Designing a minibinder against a Lewinellaceae aromatic amino acid hydroxylase

A tryptophan stands out in this binding site, offering a broad aromatic face among both nonpolar and acidic neighbours. It belongs to the target, a Lewinellaceae protein with a biopterin-dependent aromatic amino acid hydroxylase domain. All structures and outcomes here are predicted by a model, and none comes from an experiment.

Target sequence: MFLKQEYNRYSPQDHETWSILFRRQRDTVVKSASAAYQDGYNKLAIDPDKIVQVETFNEVLRSYCGWTIRGVSGLVPNKEFFDMLINRQFPVTVFIRKREELDYAKQPDIFHDVIGHVPMLLNEVFVSFIVDFSRISRRYLHHPKAVDYLSRLYWFTLEMGLITEENKIKPYGGAIITSKDEINNIRSDISKKHQFDIWKLINTPIKLMIQTEYFIIQNYNQLFNSLKDLERILQEEFTPSPAV

Starting binder, 73 residues: MDVDEIKGLSMQEIMALRSFFLSEFKNLDPEDSEKLKKELIEKMKELKENGASTKDIEDLLDEMFKKIQEAKK

The predicted pose of the binder on its target:
Amino acid sequence: MFLKQEYNRYSPQDHETWSILFRRQRDTVVKSASAAYQDGYNKLAIDPDKIVQVETFNEVLRSYCGWTIRGVSGLVPNKEFFDMLINRQFPVTVFIRKREELDYAKQPDIFHDVIGHVPMLLNEVFVSFIVDFSRISRRYLHHPKAVDYLSRLYWFTLEMGLITEENKIKPYGGAIITSKDEINNIRSDISKKHQFDIWKLINTPIKLMIQTEYFIIQNYNQLFNSLKDLERILQEEFTPSPAV
Amino acid sequence: MDVDEIKGLSMQEIMALRSFFLSEFKNLDPEDSEKLKKELIEKMKELKENGASTKDIEDLLDEMFKKIQEAKK
């Protein structure tokens, strides 16, 4: 599960791929992203020419917000994933996509995990949501239907979340921010934009295609405040697992 | 195609499956693509119903990747 980044094993082509992705995203997305994302992005000053080095980057990240990133070798099981978030550790893959996968990686890579998610970790209200959501989620992982609700909340916020700022809709979700096609899709009249509603959200299926539905918050406190309703829903429908 | 056919997928598993669908089935004959997508979903459903680990999900995606590459020849 955990994997130490062997930084000296990145090829020059690996760093060039990072640089192309970084500059492409900077030129097309960053100014249109949420203010919270832009603030974290600017403060972190991630090097556009070299893949982030986990150990030295963690010195900077920890000083700003008390978080660290931690390398993983593949998919993190749900229990371990939420335990990491509770401890302010964000799991990141340590590989970069191949050059032929530049537009479409077969799975999230270090570019997606770091550039998509880490800037938002500098926002304290958003972090409060992540940590408390994870504490609630840890109690229900043996219930497949509860896992469906939890995965939808994660998906429609951390990956595909939108916020209204100055009467404009802006992404804070990491999958939108790191994908040209997803950022273009939020402006489409075809996709449905709902006002955030925890009840509708946990009953909205995730589709295996470019996103067709989004949930818009007015501020990040709305996410945090929804967690009491989430916990009530879970408690009424499921019993917590007796052991994990 | 909806992930709702498969109950209890973690968001890590959903992310991997969605990324796989968006990236690996392009440039494939539509008939082969539909067949292989159906195979992946049915196998994933069987794995989750049988309590498969996250590693088993990764192994299935690796198997399907090989099948897709062979079909593109």
């Amino acid at each position: 599960m955990f994997l130490k980044q062997e930084y000296n094993r990145y090829s020059p082509q690996d760093h060039e791929t990072w640089s192309i992705l970084f500059r492409r995203q900077r030129d097309t997305v960053v100014k249109s992203a949420s203010a919270a994302y832009q603030d974290g992005y600017n403060k972190l000053a991630i090097d556009p020419d070299k893949i982030v080095q986990v150990e030295t980057f963690n010195e900077v990240l920890r000083s700003y917000c008390g978080w660290t990133i931690r390398g993983v070798s593949g998919l993190v099981p749900n229990k371990e994933f939420f335990d990491m978030l509770i401890n302010r550790q964000f799991p990141v893959t340590v590989f970069i996509r191949k050059r032929e996968e530049l537009d479409y990686a077969k799975q999230p890579d270090i570019f997606h995990d770091v550039i998509g998610h880490v800037p938002m970790l500098l926002n304290e209200v958003f972090v409060s949501f992540i940590v408390d959501f994870s504490r609630i989620s840890r109690r229900y992982l043996h219930h497949p239907k509860a896992v469906d609700y939890l995965s939808r909340l994660y998906w429609f916020t951390l990956e595909m979340g939108l916020i209204t700022e100055e009467n404009k809709i802006k992404p804070y979700g990491g999958a939108i921010i790191t994908s040209k096609d997803e950022i273009n899709n939020i402006r489409s009249d075809i996709s449905k934009k709902h006002q955030f509603d925890i009840w509708k959200l946990i009953n909205t299926p995730i589709k295996l295609m470019i996103q067709t539905e989004y949930f818009i918050i007015q501020n990040y406190n709305q996410l945090f405040n929804s967690l009491k309703d989430l916990e009530r829903i879970l408690q009424e429908e499921f019993t917590p697992s007796p052991a994990v | 195609m909806d992930v709702d056919e498969i109950k209890g997928l973690s968001m890590q598993e959903i992310m991997a499956l969605r990324s796989f669908f968006l990236s690996e089935f392009k440039n494939l004959d539509p008939e082969d693509s539909e067949k292989l997508k159906k195979e992946l979903i049915e196998k994933m459903k069987e794995l989750k119903e049988n309590g498969a680990s996250t590693k088993d999900i990764e192994d299935l995606l690796d198997e399907m990747f090989k099948k897709i590459q062979e079909a593109k020849k």

The binder lays helix 1 across the target's F81, W155 and L208. Its N-terminal loop runs beside target residues P205 to L208, and helix 3 reaches the target's L75 and K106. Substitutions always refer to the binder, and each mutant is compared with the baseline, the best design so far.

Seemingly, the K7→E + M15→L + S23→A + F65→D mutant has higher predicted affinity than the starting design. In helix 1, L15 keeps methionine's contacts with target P108, W155 and E159, while A23 settles against target Y104 and K106, which serine only grazes. E7 meets target P144, despite the like charge of nearby D148, and D65 gives up packing on target K106. No single substitution can take the credit, and all four enter the baseline.

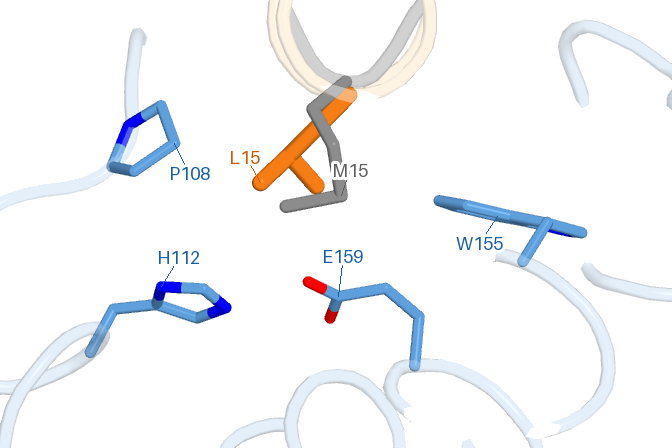
M15→L beside target P108, H112, W155 and E159, with the old side chain gray, the new one orange and target residues blue. These views use one predicted model apiece and draw its polar contacts as dashes; the discussion ignores those that don't recur across predictions.

For the L9→M + R18→Y mutant, the interface is predicted to bind better. Loop position 9 keeps its backbone hydrogen bond to target S151. Y18 trades arginine's salt bridge with target E182 for a hydrogen bond, and lies against target W155 and M160. A ring tipped with a hydroxyl plausibly suits this partly nonpolar, partly acidic patch. Both substitutions are carried forward.

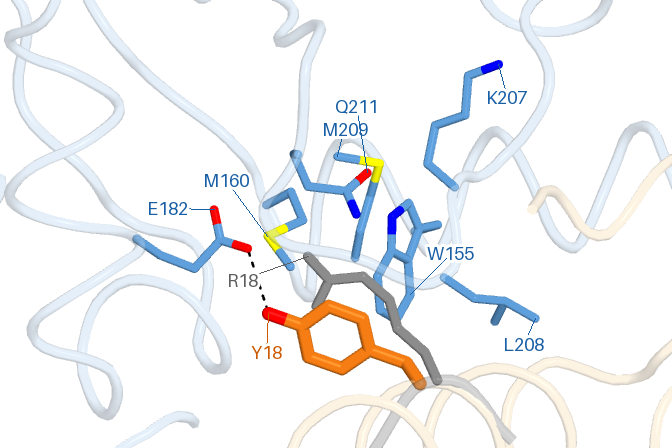
R18→Y with target W155, M160, E182 and L208.

Basically, A16→V + L17→G + Y18→L + Q69→I pushes predicted binding sharply downward. The mutant cannot be placed reliably, so its contacts are unknown. Leucine cannot make Y18's hydrogen bond to target E182, and glycine removes the side chain resting on target L208 and may loosen helix 1. The baseline stands.

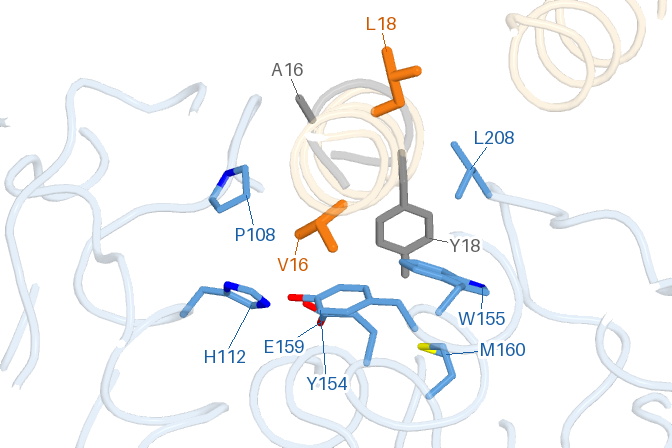
Y18→L and A16→V near target P108, W155, M160 and L208.

Note that M11→P + L40→I leaves predicted affinity about as it is. P11, at the start of helix 1, keeps methionine's packing against target F81, F82 and Y154 and adds S151. Proline is often tolerated in a helix's first turn. Position 40, in helix 2, makes no lasting target contact in either form. Neither substitution is adopted here.

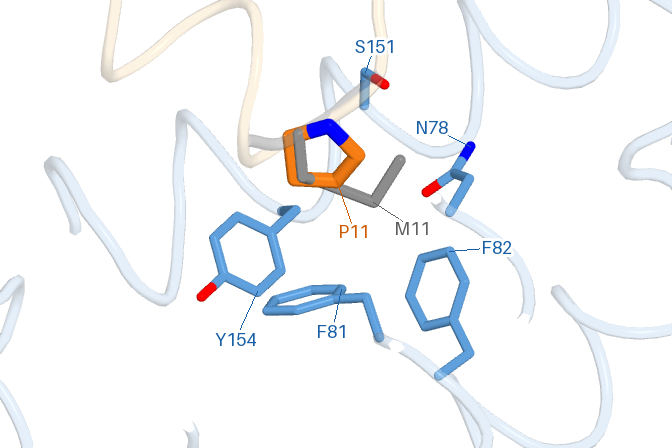
M11→P among target N78, F81, F82, S151 and Y154.

After E13→I + L15→R + Y18→F + E58→D, the binder is expected to show a large loss in affinity. R15 forms a salt bridge with target D113 but leaves H112, W155 and E159. F18 still lies on target W155 and M160, yet lacks the hydroxyl that bonds to E182. The shorter D58 loses its hold on target L75, which position 13 only brushes either way. Any of these losses could matter, and the mutant is dropped.

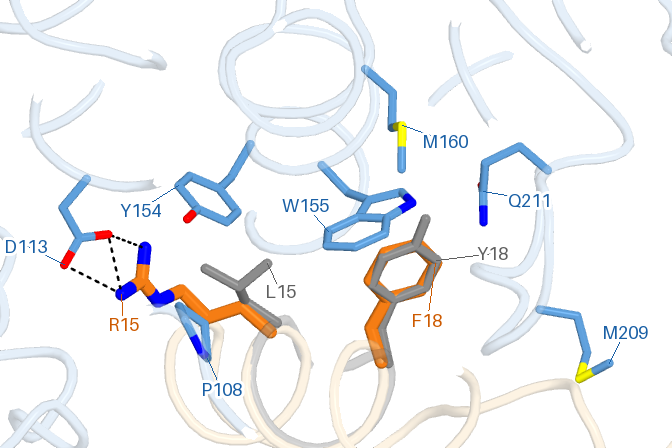
Y18→F and L15→R with target P108, D113, W155 and M160.

The Q12→V + K26→L mutant's computed affinity appears lower than the baseline's. Valine preserves packing against target V76 and F81 and adds L75, but cannot make glutamine's hydrogen bond to the V76 backbone. Loop position 26 touches target Y104 before and after. The missing bond is a reasonable suspect, though it is not tested alone. The baseline is unchanged.

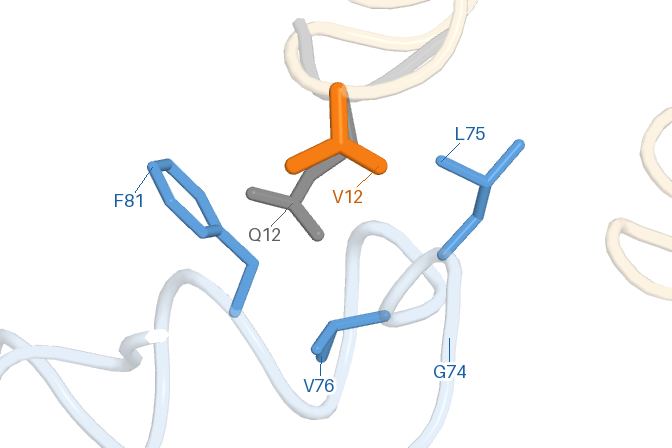
Q12→V beside target G74, L75, V76 and F81.

For the A23→E + E58→D mutant, the modelled interface binds far worse, and the pair is discarded. E23 retains target Y104 and K106 and adds A105, while D58 this time keeps both the packing and the backbone hydrogen bond at target L75. Binder L22 slips off target Y104, but the contacts do not explain so large a drop.

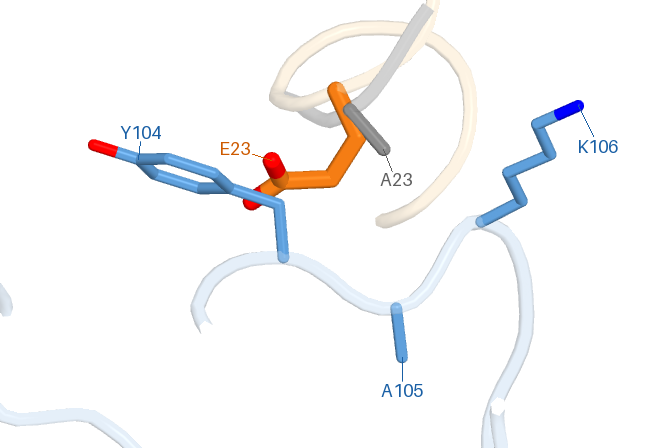
A23→E against target Y104, A105 and K106.

In short, F21→H + K26→F drives predicted binding steeply downward and is not kept. H21 still meets target L208 and adds M209, and F26 stays on target Y104. Histidine may be too polar for that greasy spot beside helix 1, although the contacts themselves reveal no clear cause.

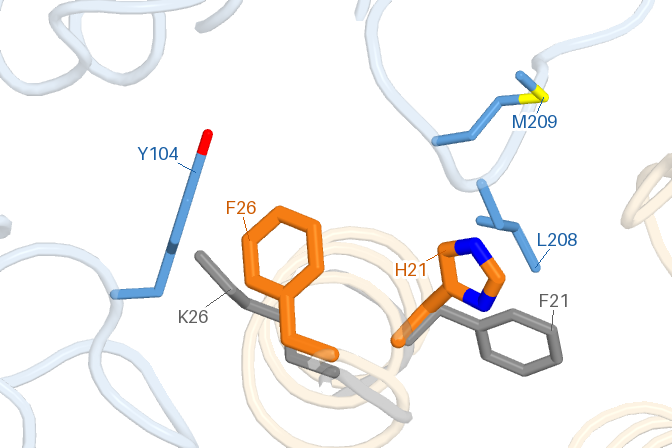
F21→H and K26→F with target Y104, L208 and M209.

Note that L17→S + Y18→I + L22→F + E24→W greatly weakens predicted affinity, leaving no trustworthy model of the complex. In the baseline, which stays, these helix 1 residues cover target L208, W155, Y104 and K106, among others. The new side chains can supply neither the hydrogen bond to target E182 nor the salt bridge to K106, which may contribute.

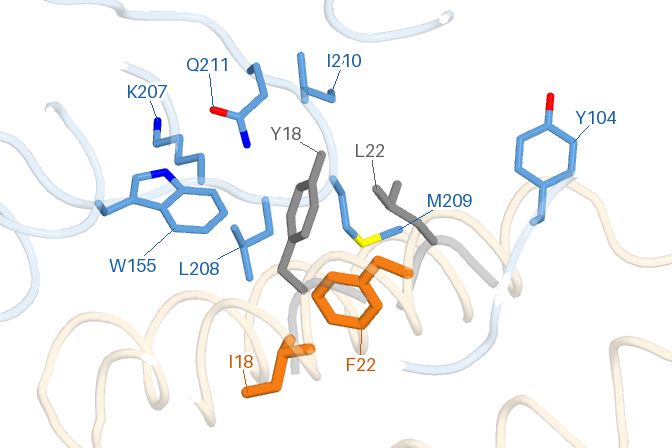
Y18→I and L22→F near target Y104, W155, M209 and I210.

After G8→F + A16→M, the binder is predicted to lose affinity. F8 keeps the backbone hydrogen bond to target D148 and gains packing on P144 and V147. M16 reaches target L75 and Q107, where alanine makes little contact. However, binder M1 loses its backbone bond to target L208. Added contact evidently need not help, and both substitutions are set aside.

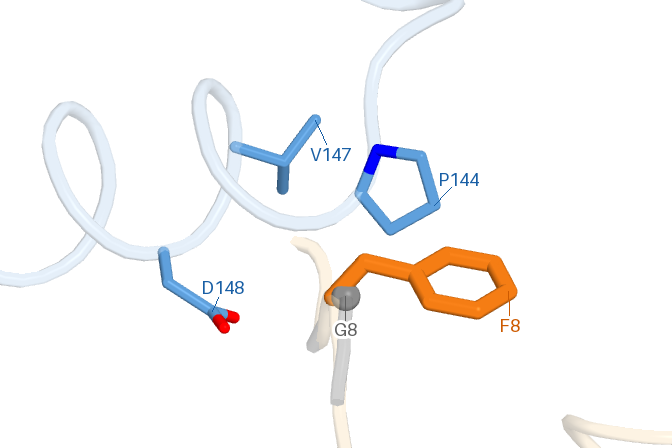
G8→F beside target P144, V147 and D148.

Seemingly, the D4→F + A16→Q + F20→Y + K26→F mutant also has lower modelled affinity. Q16 and the backbone of Y20 both hydrogen-bond to the backbone of target K106. Against this, F4 gives up aspartate's salt bridge to target R152, F26 leaves target Y104, and binder E24 loses its salt bridge to target K106. The losses may outweigh the gains, and the baseline holds.

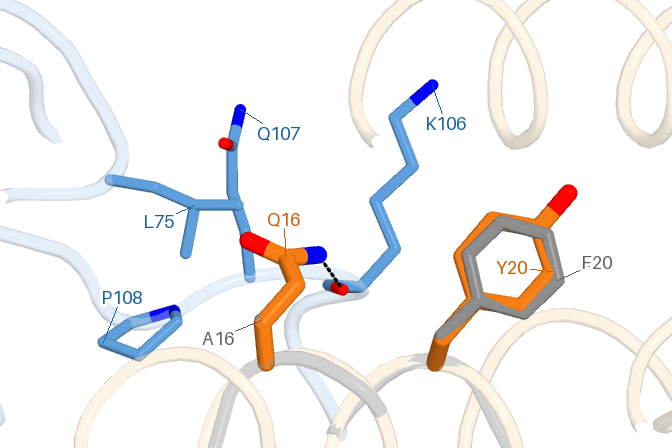
A16→Q and F20→Y with target L75, K106, Q107 and P108.

For the D2→A + E13→S + A23→V + T54→E mutant, the interface is computed to bind worse. A2 loses the salt bridge to target K207, and binder V3 shifts its backbone pairing from target I206 to L208. V23 keeps target Y104 but not K106, while positions 13 and 54 keep their contacts. The shifted loop or the bulkier residue at 23 could be responsible. Nothing is carried forward.

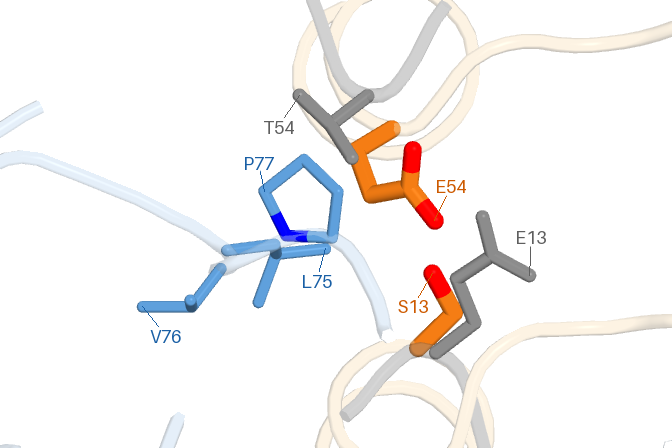
T54→E and E13→S near target L75, V76 and P77.

Basically, Y18→F + E24→D sends expected binding far downward, so the baseline remains. No dependable placement emerges to explain why. Both substitutions look conservative, but one removes the hydroxyl that bonds to target E182 and the other shortens the side chain that pairs with target K106.

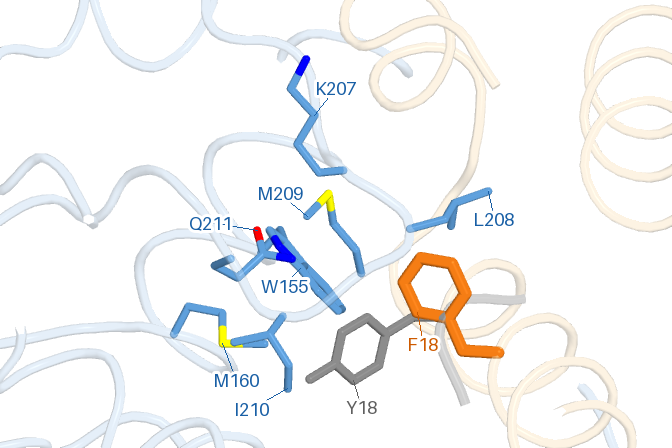
Y18→F, laid onto the baseline's pose, with target W155, M160, L208 and M209.

Note that M1→S + M11→P improves predicted affinity, and this pair joins the baseline. S1 loses the backbone hydrogen bond to target L208, while P11 again adds target S151 to the packing on F81, F82 and Y154. Since proline makes little difference alongside L40→I, the gain may depend on serine or on the combination. The contacts do not settle it.

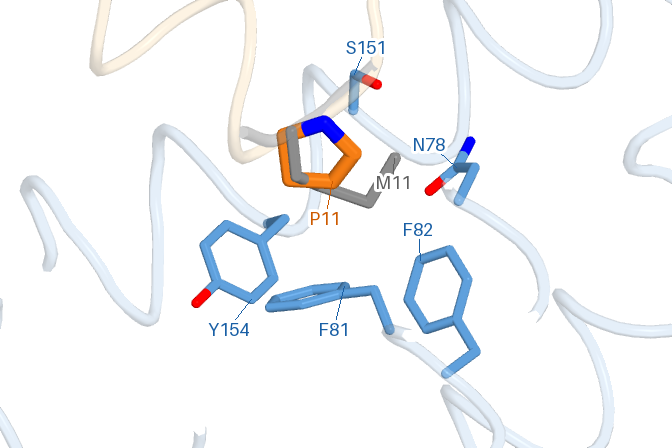
M11→P with target N78, F81, F82, S151 and Y154.

After S1→M + D2→S + L15→K + D65→F, the binder is expected to show roughly the baseline's affinity. M1 regains its backbone bond to target L208, and S2 stays against K207. K15 leaves target W155 but forms salt bridges with D113 and E159. F65 swaps a salt bridge with target K106 for packing, and binder Q12 and E24 lose their polar links to the target. Gains and losses may cancel, and the mutant is not adopted.

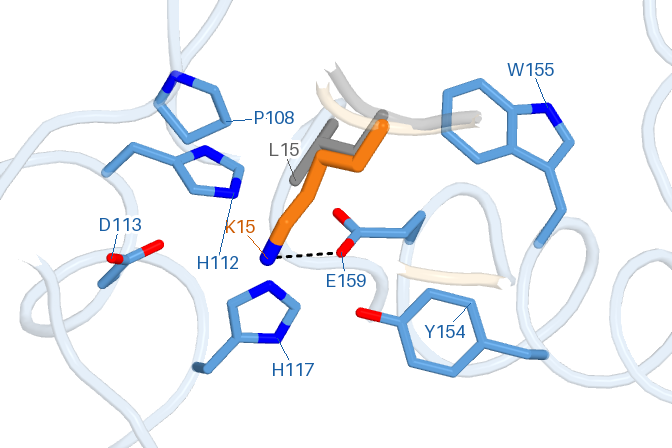
L15→K among target P108, H112, D113, W155 and E159.

The best design overall carries M1→S + K7→E + L9→M + M11→P + M15→L + R18→Y + S23→A + F65→D. It is predicted to bind far better than the start, with a confidently modelled interface.

Final sequence: SDVDEIEGMSPQEILALYSFFLAEFKNLDPEDSEKLKKELIEKMKELKENGASTKDIEDLLDEMDKKIQEAKK

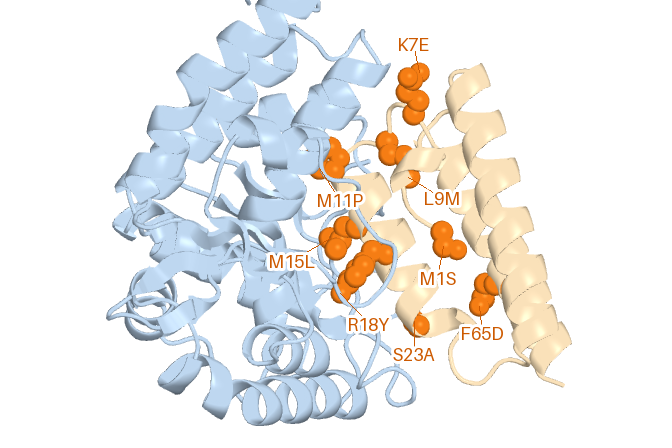
The whole final complex, with the target pale blue, the binder pale orange and side chains that differ from the start as orange spheres.

The predictions favor an interface carried by binder helix 1, with tyrosine at 18 covering target W155 and M160 and bonding to E182. Every mutant replacing that tyrosine fares far worse, though always with other substitutions present. Proline or methionine at 11 suits the aromatic cluster around target F81, and glutamine at 12 reaches the target's V76 backbone. Leucine fits at 15, where lysine is tolerated in one combination. Nonpolar residues at 17, 21 and 22 cover target L208 to I210, and a small alanine suits 23.

Around this core, the predictions favor backbone pairing of binder V3 with target I206, and acidic side chains: D4 for target R152, E24 and D65 for target K106, and E58 for the target's L75 backbone. On the evidence of combined substitutions only, they discourage enlarging binder A16 or A23, shortening E24 or E58, replacing K26, and giving up the nonpolar side chains at 17 and 21.